Designing an antibody Fv against PqqD

The target is coenzyme PQQ synthesis protein D (PqqD) from Sanguibacter keddieii.

Target sequence: MKYILSDSVAMTRTDYGYVILDTRKSKYFQVNAVAGEMLKLLASGRCVSDVAQSVADTYDIPGTRVLRDLEALISEALGACIIEQVSE

Starting Fv: VH: EVKLVESGGGLVKPGGSLKLSCAASGFTLSSYAMSWVRQTPEKRLEWVVSIGLEGWTLYLDSVKGRFTVSRDNARNILYLQMTSLRSEDTAMYFCAREGFDFSTLTYHLDVWGAGTSVTVSS VL: DVLMTQTPLSLPVSLGDQASISCRSSQTLQDSNGDSYLDWFLQKPGQSPKLLIYKVSNRFSGVPDRFSGSGSGTDFTLKISRVEAEDLGVYYCFQDYTVPLTFGGGTKLEIK

Every structure and every change in binding described here is a computer prediction, with nothing measured in the lab.

The first candidate is H:E54L/L:Y97F (H: and L: mark the binder's heavy and light chains, target residues have no prefix, and each chain is numbered sequentially). H:E54 rests against E71 and makes a backbone hydrogen bond to it, while L:Y97 touches P62 and hydrogen-bonds to the backbone of D60. Computed binding goes up, so this becomes the reference, the best design so far and the one that further replacements build on. H:L54 keeps the same contacts with E71, and L:F97 gives up the hydrogen bond but lies against both I61 and P62. Removing a negative charge beside E71 plausibly helps, though either replacement could be responsible.

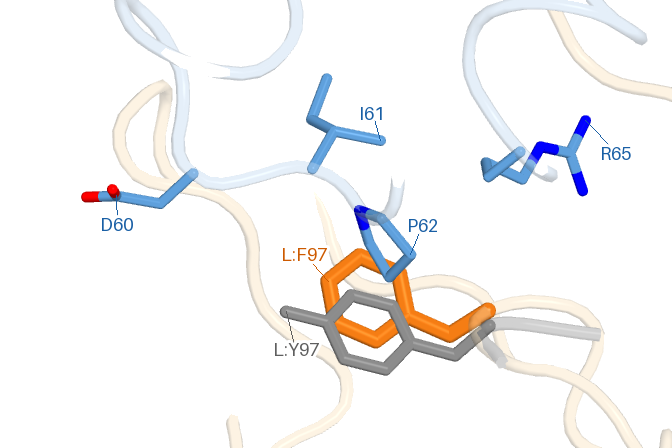
L:Y97F beside target residues D60, I61, P62 and R65, with the old side chain in gray, the new one in orange and the target's residues in blue. These views use one predicted model apiece and draw its polar contacts as dashes; the text goes by what most predictions agree on, which may be fewer bonds.

Next comes H:L53F/H:F102R/H:Y107I/L:D96G. In the reference, H:L53 contacts E71, H:F102 sits among F29, V31, L73, E76 and I82, H:Y107 lies on R68 and A72, and L:D96 forms salt bridges with R65 and R68. The candidate ranks far lower. It has no reliable predicted pose, so its contacts cannot be read. Putting an arginine into a mostly hydrophobic patch and removing an acidic partner of the target's arginines are both likely costs.

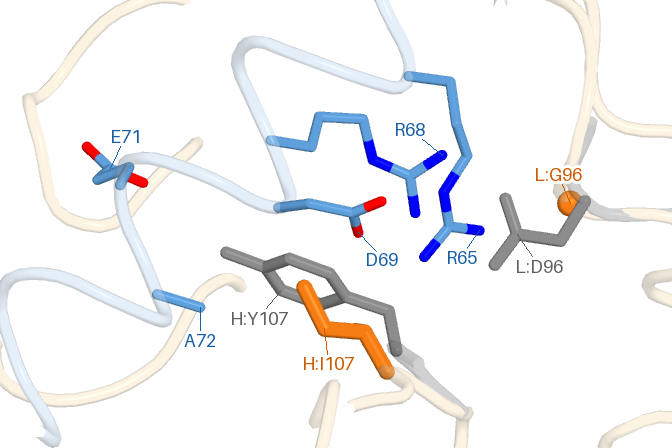
H:Y107I and L:D96G, overlaid on the reference pose, near target residues R65, R68 and A72.

H:Y107F/L:T98D changes a tyrosine that hydrogen-bonds to the backbone of R68 and a threonine that only grazes P62. It ranks higher and becomes the reference. H:F107 lies along R65, R68, D69 and A72, and L:D98 makes fuller contact with P62. Nearby, L:S32 trades a hydrogen bond to the T58 backbone for one to D60. The ring may fit the target helix better without its hydroxyl, but its effect cannot be separated from that of L:D98.

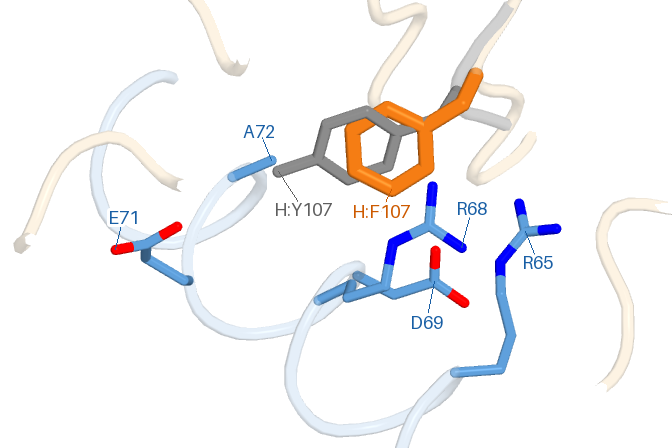
H:Y107F with target residues R65, R68, D69 and A72.

H:G52W/H:L58W puts tryptophans in place of a glycine that just reaches E71 and a leucine that leans on R68. Computed binding drops sharply, and the reference stays. The complex is too uncertain to inspect, but a reasonable guess is that there is too little room for so much bulk between this loop and the helix.

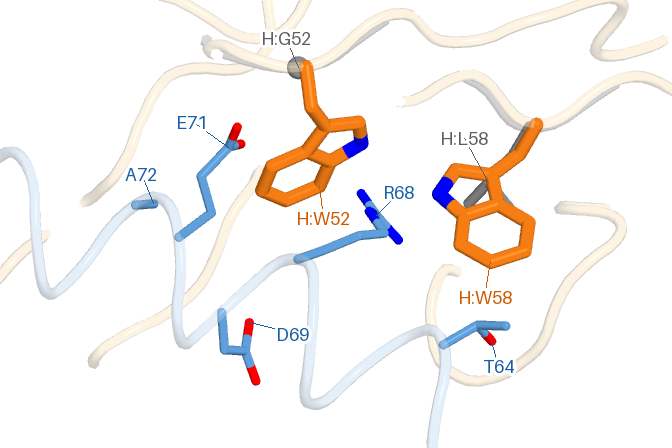
H:G52W and H:L58W, overlaid on the reference pose, near target residues T64, R68 and E71.

In H:T106I/H:F107S/L:D35S/L:Y37A, the outgoing rings of H:F107 and L:Y37 both press against R65, while H:T106 and L:D35 only brush R65 and N32, respectively. This one ranks far lower. H:S107 hydrogen-bonds to R65, but the other new residues make no lasting contact, and H:L105 loses its backbone hydrogen bond to R65 and its contact with D69. Stripping the aromatic side chains from around R65 is the likeliest cause.

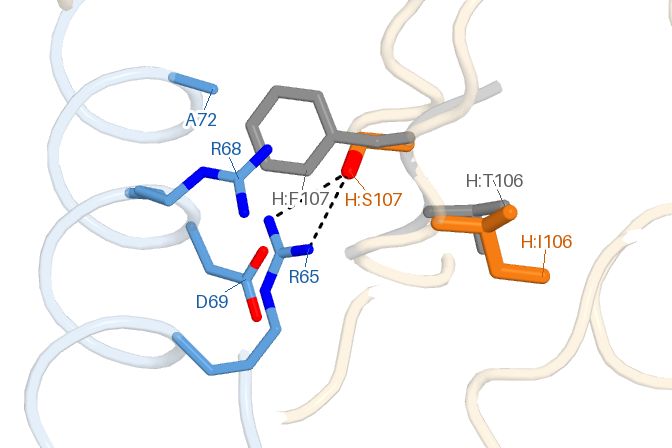
H:F107S and H:T106I beside target residues R65, R68, D69 and A72.

H:L58I/L:Y37M alters the leucine lying on R68 and the tyrosine lying on R65. The result is a large fall in computed binding, with no dependable pose. Isoleucine branches closer to the backbone than leucine, and methionine lacks a flat ring, so side-chain shape may matter at one or both sites.

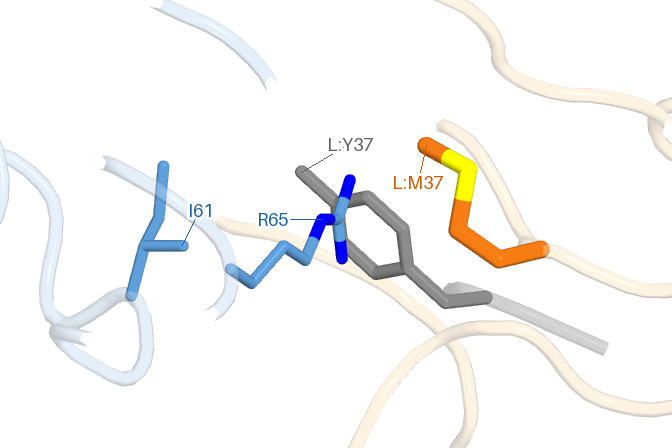
L:Y37M near target residues I61 and R65.

The candidate L:D31W/L:V99N replaces an aspartate touching I61 and a valine touching T64. It ranks far below the reference. The prediction cannot place the binder with confidence, which leaves the reason open: tryptophan may crowd the loop around I61, or asparagine may be a poor substitute for a small hydrophobic contact.

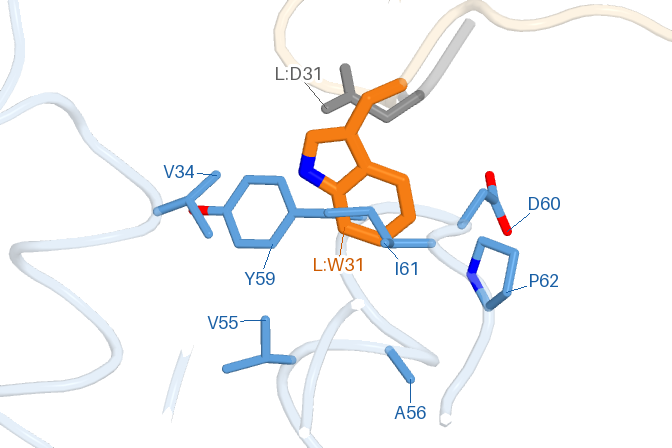
L:D31W, overlaid on the reference pose, near target residues Y59, D60, I61 and P62.

H:L54Y/H:L58I changes the leucines that meet E71 and R68, respectively. Computed binding goes down. H:Y54 still touches E71 but lacks the backbone hydrogen bond, and H:I58 has no stable contact with the target. Either loss could explain the result. The fall is smaller than when H:L58I comes with L:Y37M, which suggests that losing L:Y37 contributes to that earlier drop.

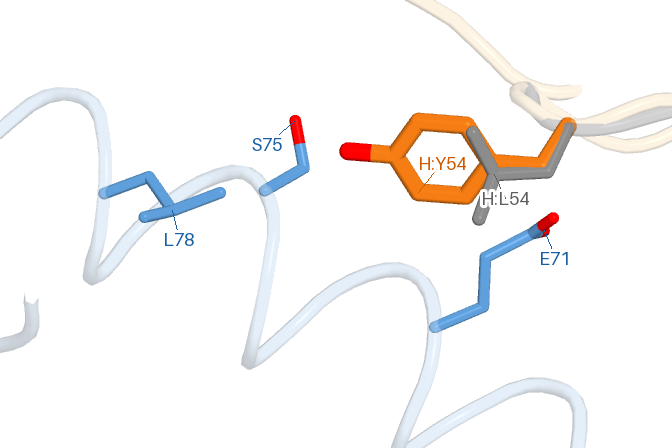
H:L54Y beside target residues E71, S75 and L78.

With H:L54F/L:D96G/L:F97Y/L:D98F, the replacements reach the leucine on E71, the aspartate paired with R65 and R68, the phenylalanine on I61 and P62, and the aspartate on P62. The candidate ranks much lower. H:F54 reaches M1 and V48 but loses its hydrogen bond to E71, while L:Y97 and L:F98 both stay on P62. L:G96 keeps the backbone hydrogen bond to R65 but cannot form salt bridges, and H:S103 and H:L105 lose their backbone hydrogen bonds to N32 and R65. New hydrogen bonds appear elsewhere, apparently too little to offset these losses.

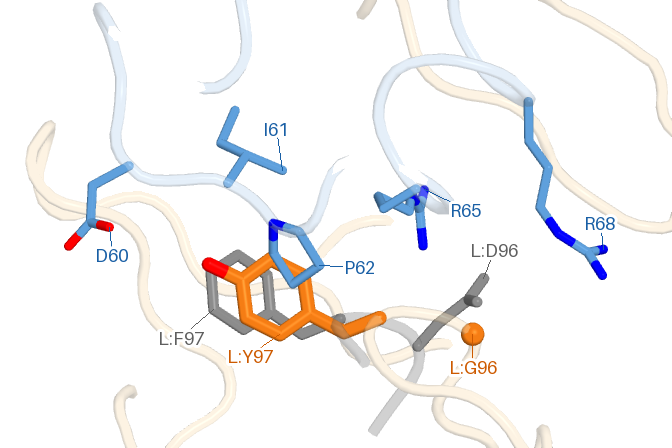
L:F97Y and L:D96G with target residues I61, P62, R65 and R68.

H:F100H/L:D96Y swaps a phenylalanine lying across D69, A72, L73 and E76, together with the same salt-bridging aspartate. Computed binding falls steeply. H:H100 gains a hydrogen bond to E76 but no longer reaches D69 or L73, and L:Y96 rests on R65 with no charge to pair with it. Every candidate so far that removes L:D96 ranks far lower, which points to its charge being important, although it is never changed alone.

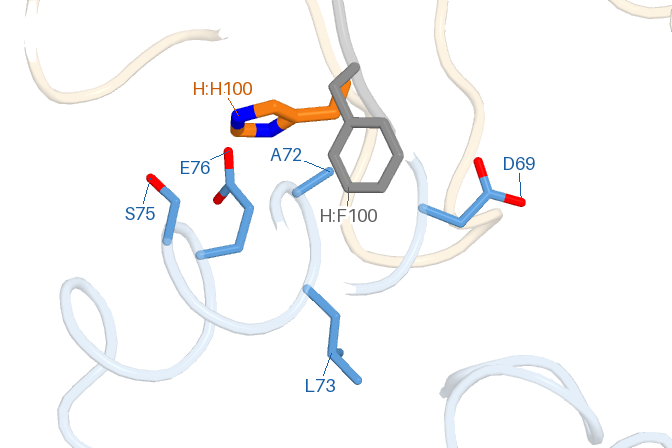
H:F100H beside target residues D69, A72, L73 and E76.

Both leucines replaced in H:L53P/H:L54Y touch E71 and hydrogen-bond to it through their backbones. This pair ranks lower than the reference. H:P53 hardly reaches E71, H:Y54 lies on E71 and S75, and neither keeps its hydrogen bond. Proline has no backbone NH to donate, and tyrosine at H:54 again goes with a lost bond, so a looser hold on E71 is a plausible reason.

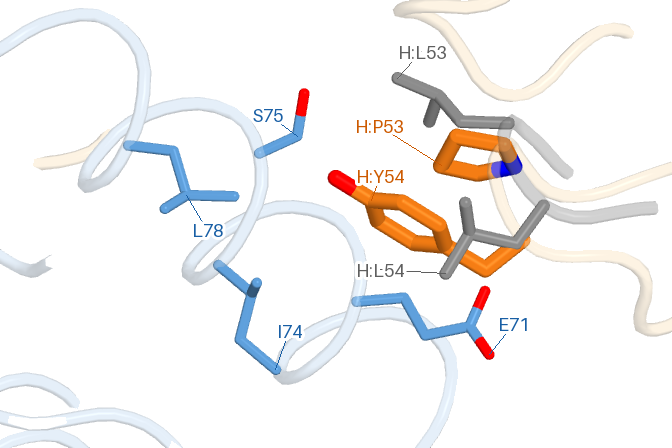
H:L54Y and H:L53P near target residues E71, I74, S75 and L78.

The next candidate is H:F100G/H:T104V/L:S32E/L:L101D. H:F100 covers the helix around A72, H:T104 makes a backbone hydrogen bond to N32, L:S32 hydrogen-bonds to Y59 and D60, and L:L101 skims R68. Computed binding goes down. H:V104 keeps the bond to N32, but H:G100 loses touch with the target, and L:E32 brings a negative charge close to D60. L:D101 gains a salt bridge with R68, while H:E98 switches from R68 to R65. The missing ring and the charge repulsion probably outweigh the new pairing.

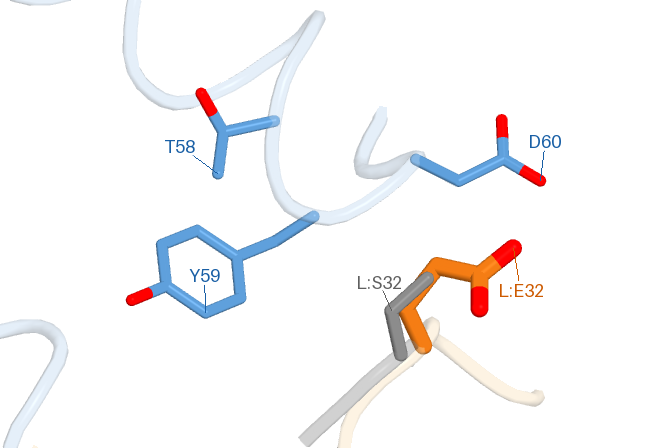
L:S32E beside target residues T58, Y59 and D60.

H:L54K/L:Y37I returns to the leucine at E71 and the tyrosine at R65. It ranks far lower. The new residues keep those same contacts, so the local picture explains little, even though lysine might be expected to suit a glutamate. Elsewhere, L:D31 leaves I61 for a salt bridge with R65, and the backbone hydrogen bonds from L:S32 to Y59 and from H:L105 to R65 disappear. The ring of L:Y37 may help organize this region, which would fit the large drops in the candidates carrying alanine or methionine there.

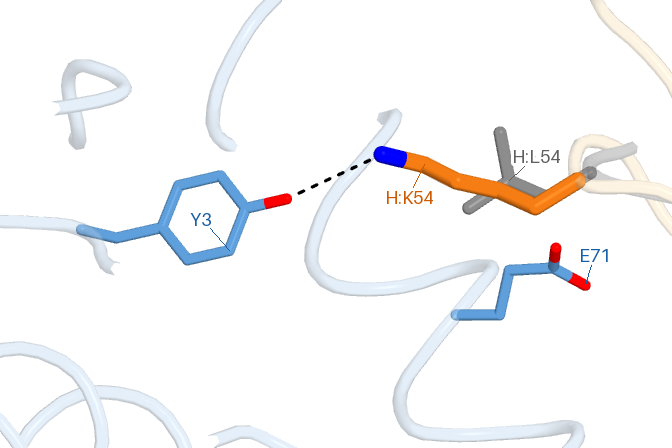
H:L54K near target residues Y3 and E71.

In H:L53Q/L:N33L, the outgoing leucine touches E71 and makes a backbone hydrogen bond to it, and the outgoing asparagine contacts V34 and Y59. Computed binding goes up, and both replacements pass into the reference. H:Q53 lies against A72 and S75 instead of E71, its neighbor H:L54 gains contact with I74, and L:L33 stays on Y59. The gain comes despite the loss of that bond to E71 and of the one between L:S32 and D60. A better fit along the helix, a more hydrophobic partner for Y59, or both may account for it.

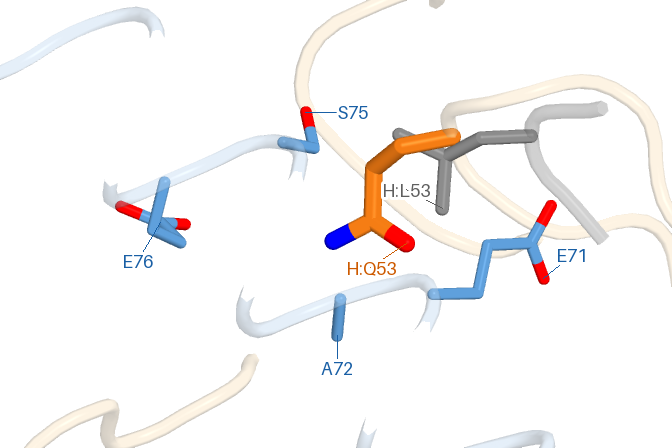
H:L53Q beside target residues E71, A72, S75 and E76.

H:W56L/H:H108L/L:D31N/L:V56A changes a tryptophan touching V48, L67 and E71 and the aspartate on I61, along with H:H108 and L:V56, which have no consistent contact with the target. The candidate ranks higher and takes over as the reference. H:L56 keeps the backbone hydrogen bond to E71 and settles on L67 and R68, L:N31 remains on I61, and H:S103 picks up V31. H:L108 and L:A56 still make no regular contact. Leucine may suit the helix better, and asparagine removes a charge near the loop bearing D60, but the contacts do not single out a cause.

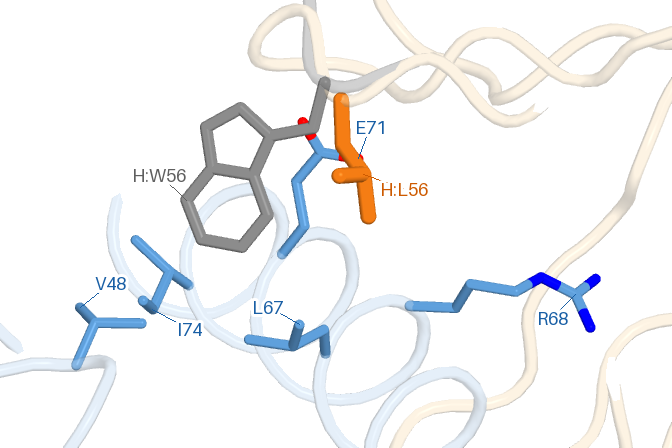
H:W56L with target residues V48, L67, R68 and E71.

H:F100L/H:F102L/L:L33W/L:D96Y replaces the ring on A72 and E76, the ring in the patch around V31 and L73, the leucine on Y59, and the aspartate paired with R65. Computed binding goes down a long way. H:L100 and L:W33 keep their predecessors' partners, but H:L102 no longer reaches F29, V31 or I82, and L:Y96 loses the salt bridge. An underfilled hydrophobic patch and the missing charge are the most likely reasons.

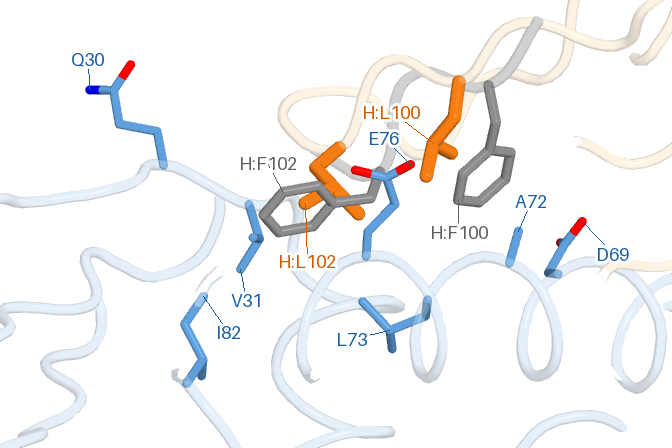
H:F102L and H:F100L near target residues V31, A72, L73, E76 and I82.

The best design overall is therefore the reference produced by H:W56L/H:H108L/L:D31N/L:V56A. Relative to the start, it carries H:L53Q/H:E54L/H:W56L/H:Y107F/H:H108L and L:D31N/L:N33L/L:V56A/L:Y97F/L:T98D. It ranks far higher than the starting Fv, and its interface is predicted with confidence.

Final Fv: VH: EVKLVESGGGLVKPGGSLKLSCAASGFTLSSYAMSWVRQTPEKRLEWVVSIGQLGLTLYLDSVKGRFTVSRDNARNILYLQMTSLRSEDTAMYFCAREGFDFSTLTFLLDVWGAGTSVTVSS VL: DVLMTQTPLSLPVSLGDQASISCRSSQTLQNSLGDSYLDWFLQKPGQSPKLLIYKASNRFSGVPDRFSGSGSGTDFTLKISRVEAEDLGVYYCFQDFDVPLTFGGGTKLEIK

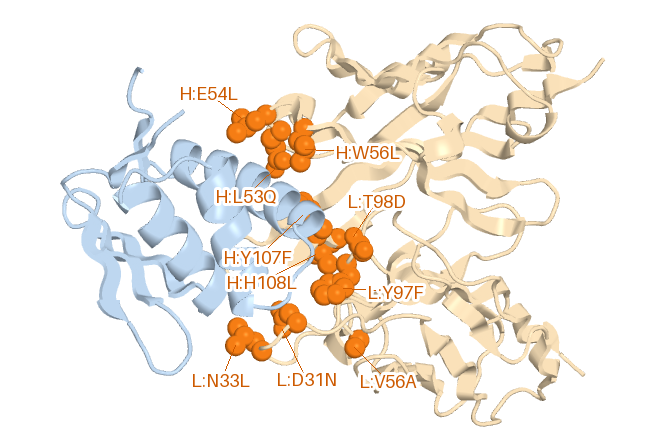
The whole final complex, with the target in pale blue, the binder in pale orange and the side chains that differ from the start as orange spheres.

Against PqqD, the predictions favor a binder that surrounds R65 and R68 with acidic and aromatic side chains: L:D96 and H:E98 for salt bridges, and L:Y37 and H:F107 for flat surfaces, with H:L58 alongside. They favor keeping phenylalanine at H:100, over A72 and E76, and at H:102, in the patch formed by F29, V31, L73 and I82. The leucine H:L105 on V34, A35 and M38 and the backbone hydrogen bonds from H:S103 and H:T104 to N32 complete that side of the modelled interface, though H:S103 and H:L105 are never varied.

Around E71, the predictions favor medium-sized, uncharged side chains, with glutamine at H:53 and leucines at H:54 and H:56, leaving the backbone to make the hydrogen bonds. Along Y59 to P62, they favor the neutral L:N31, L:S32, L:L33 and L:F97, with an aspartate accepted at L:98. Since every replacement comes in a group, these preferences are inferences. On that evidence, the things to avoid are removing the charge at L:96 or the ring at L:37, shrinking the phenylalanines at H:100, H:102 and H:107, adding bulky rings at H:52, H:54 or H:58, and placing an acid at L:32 next to D60.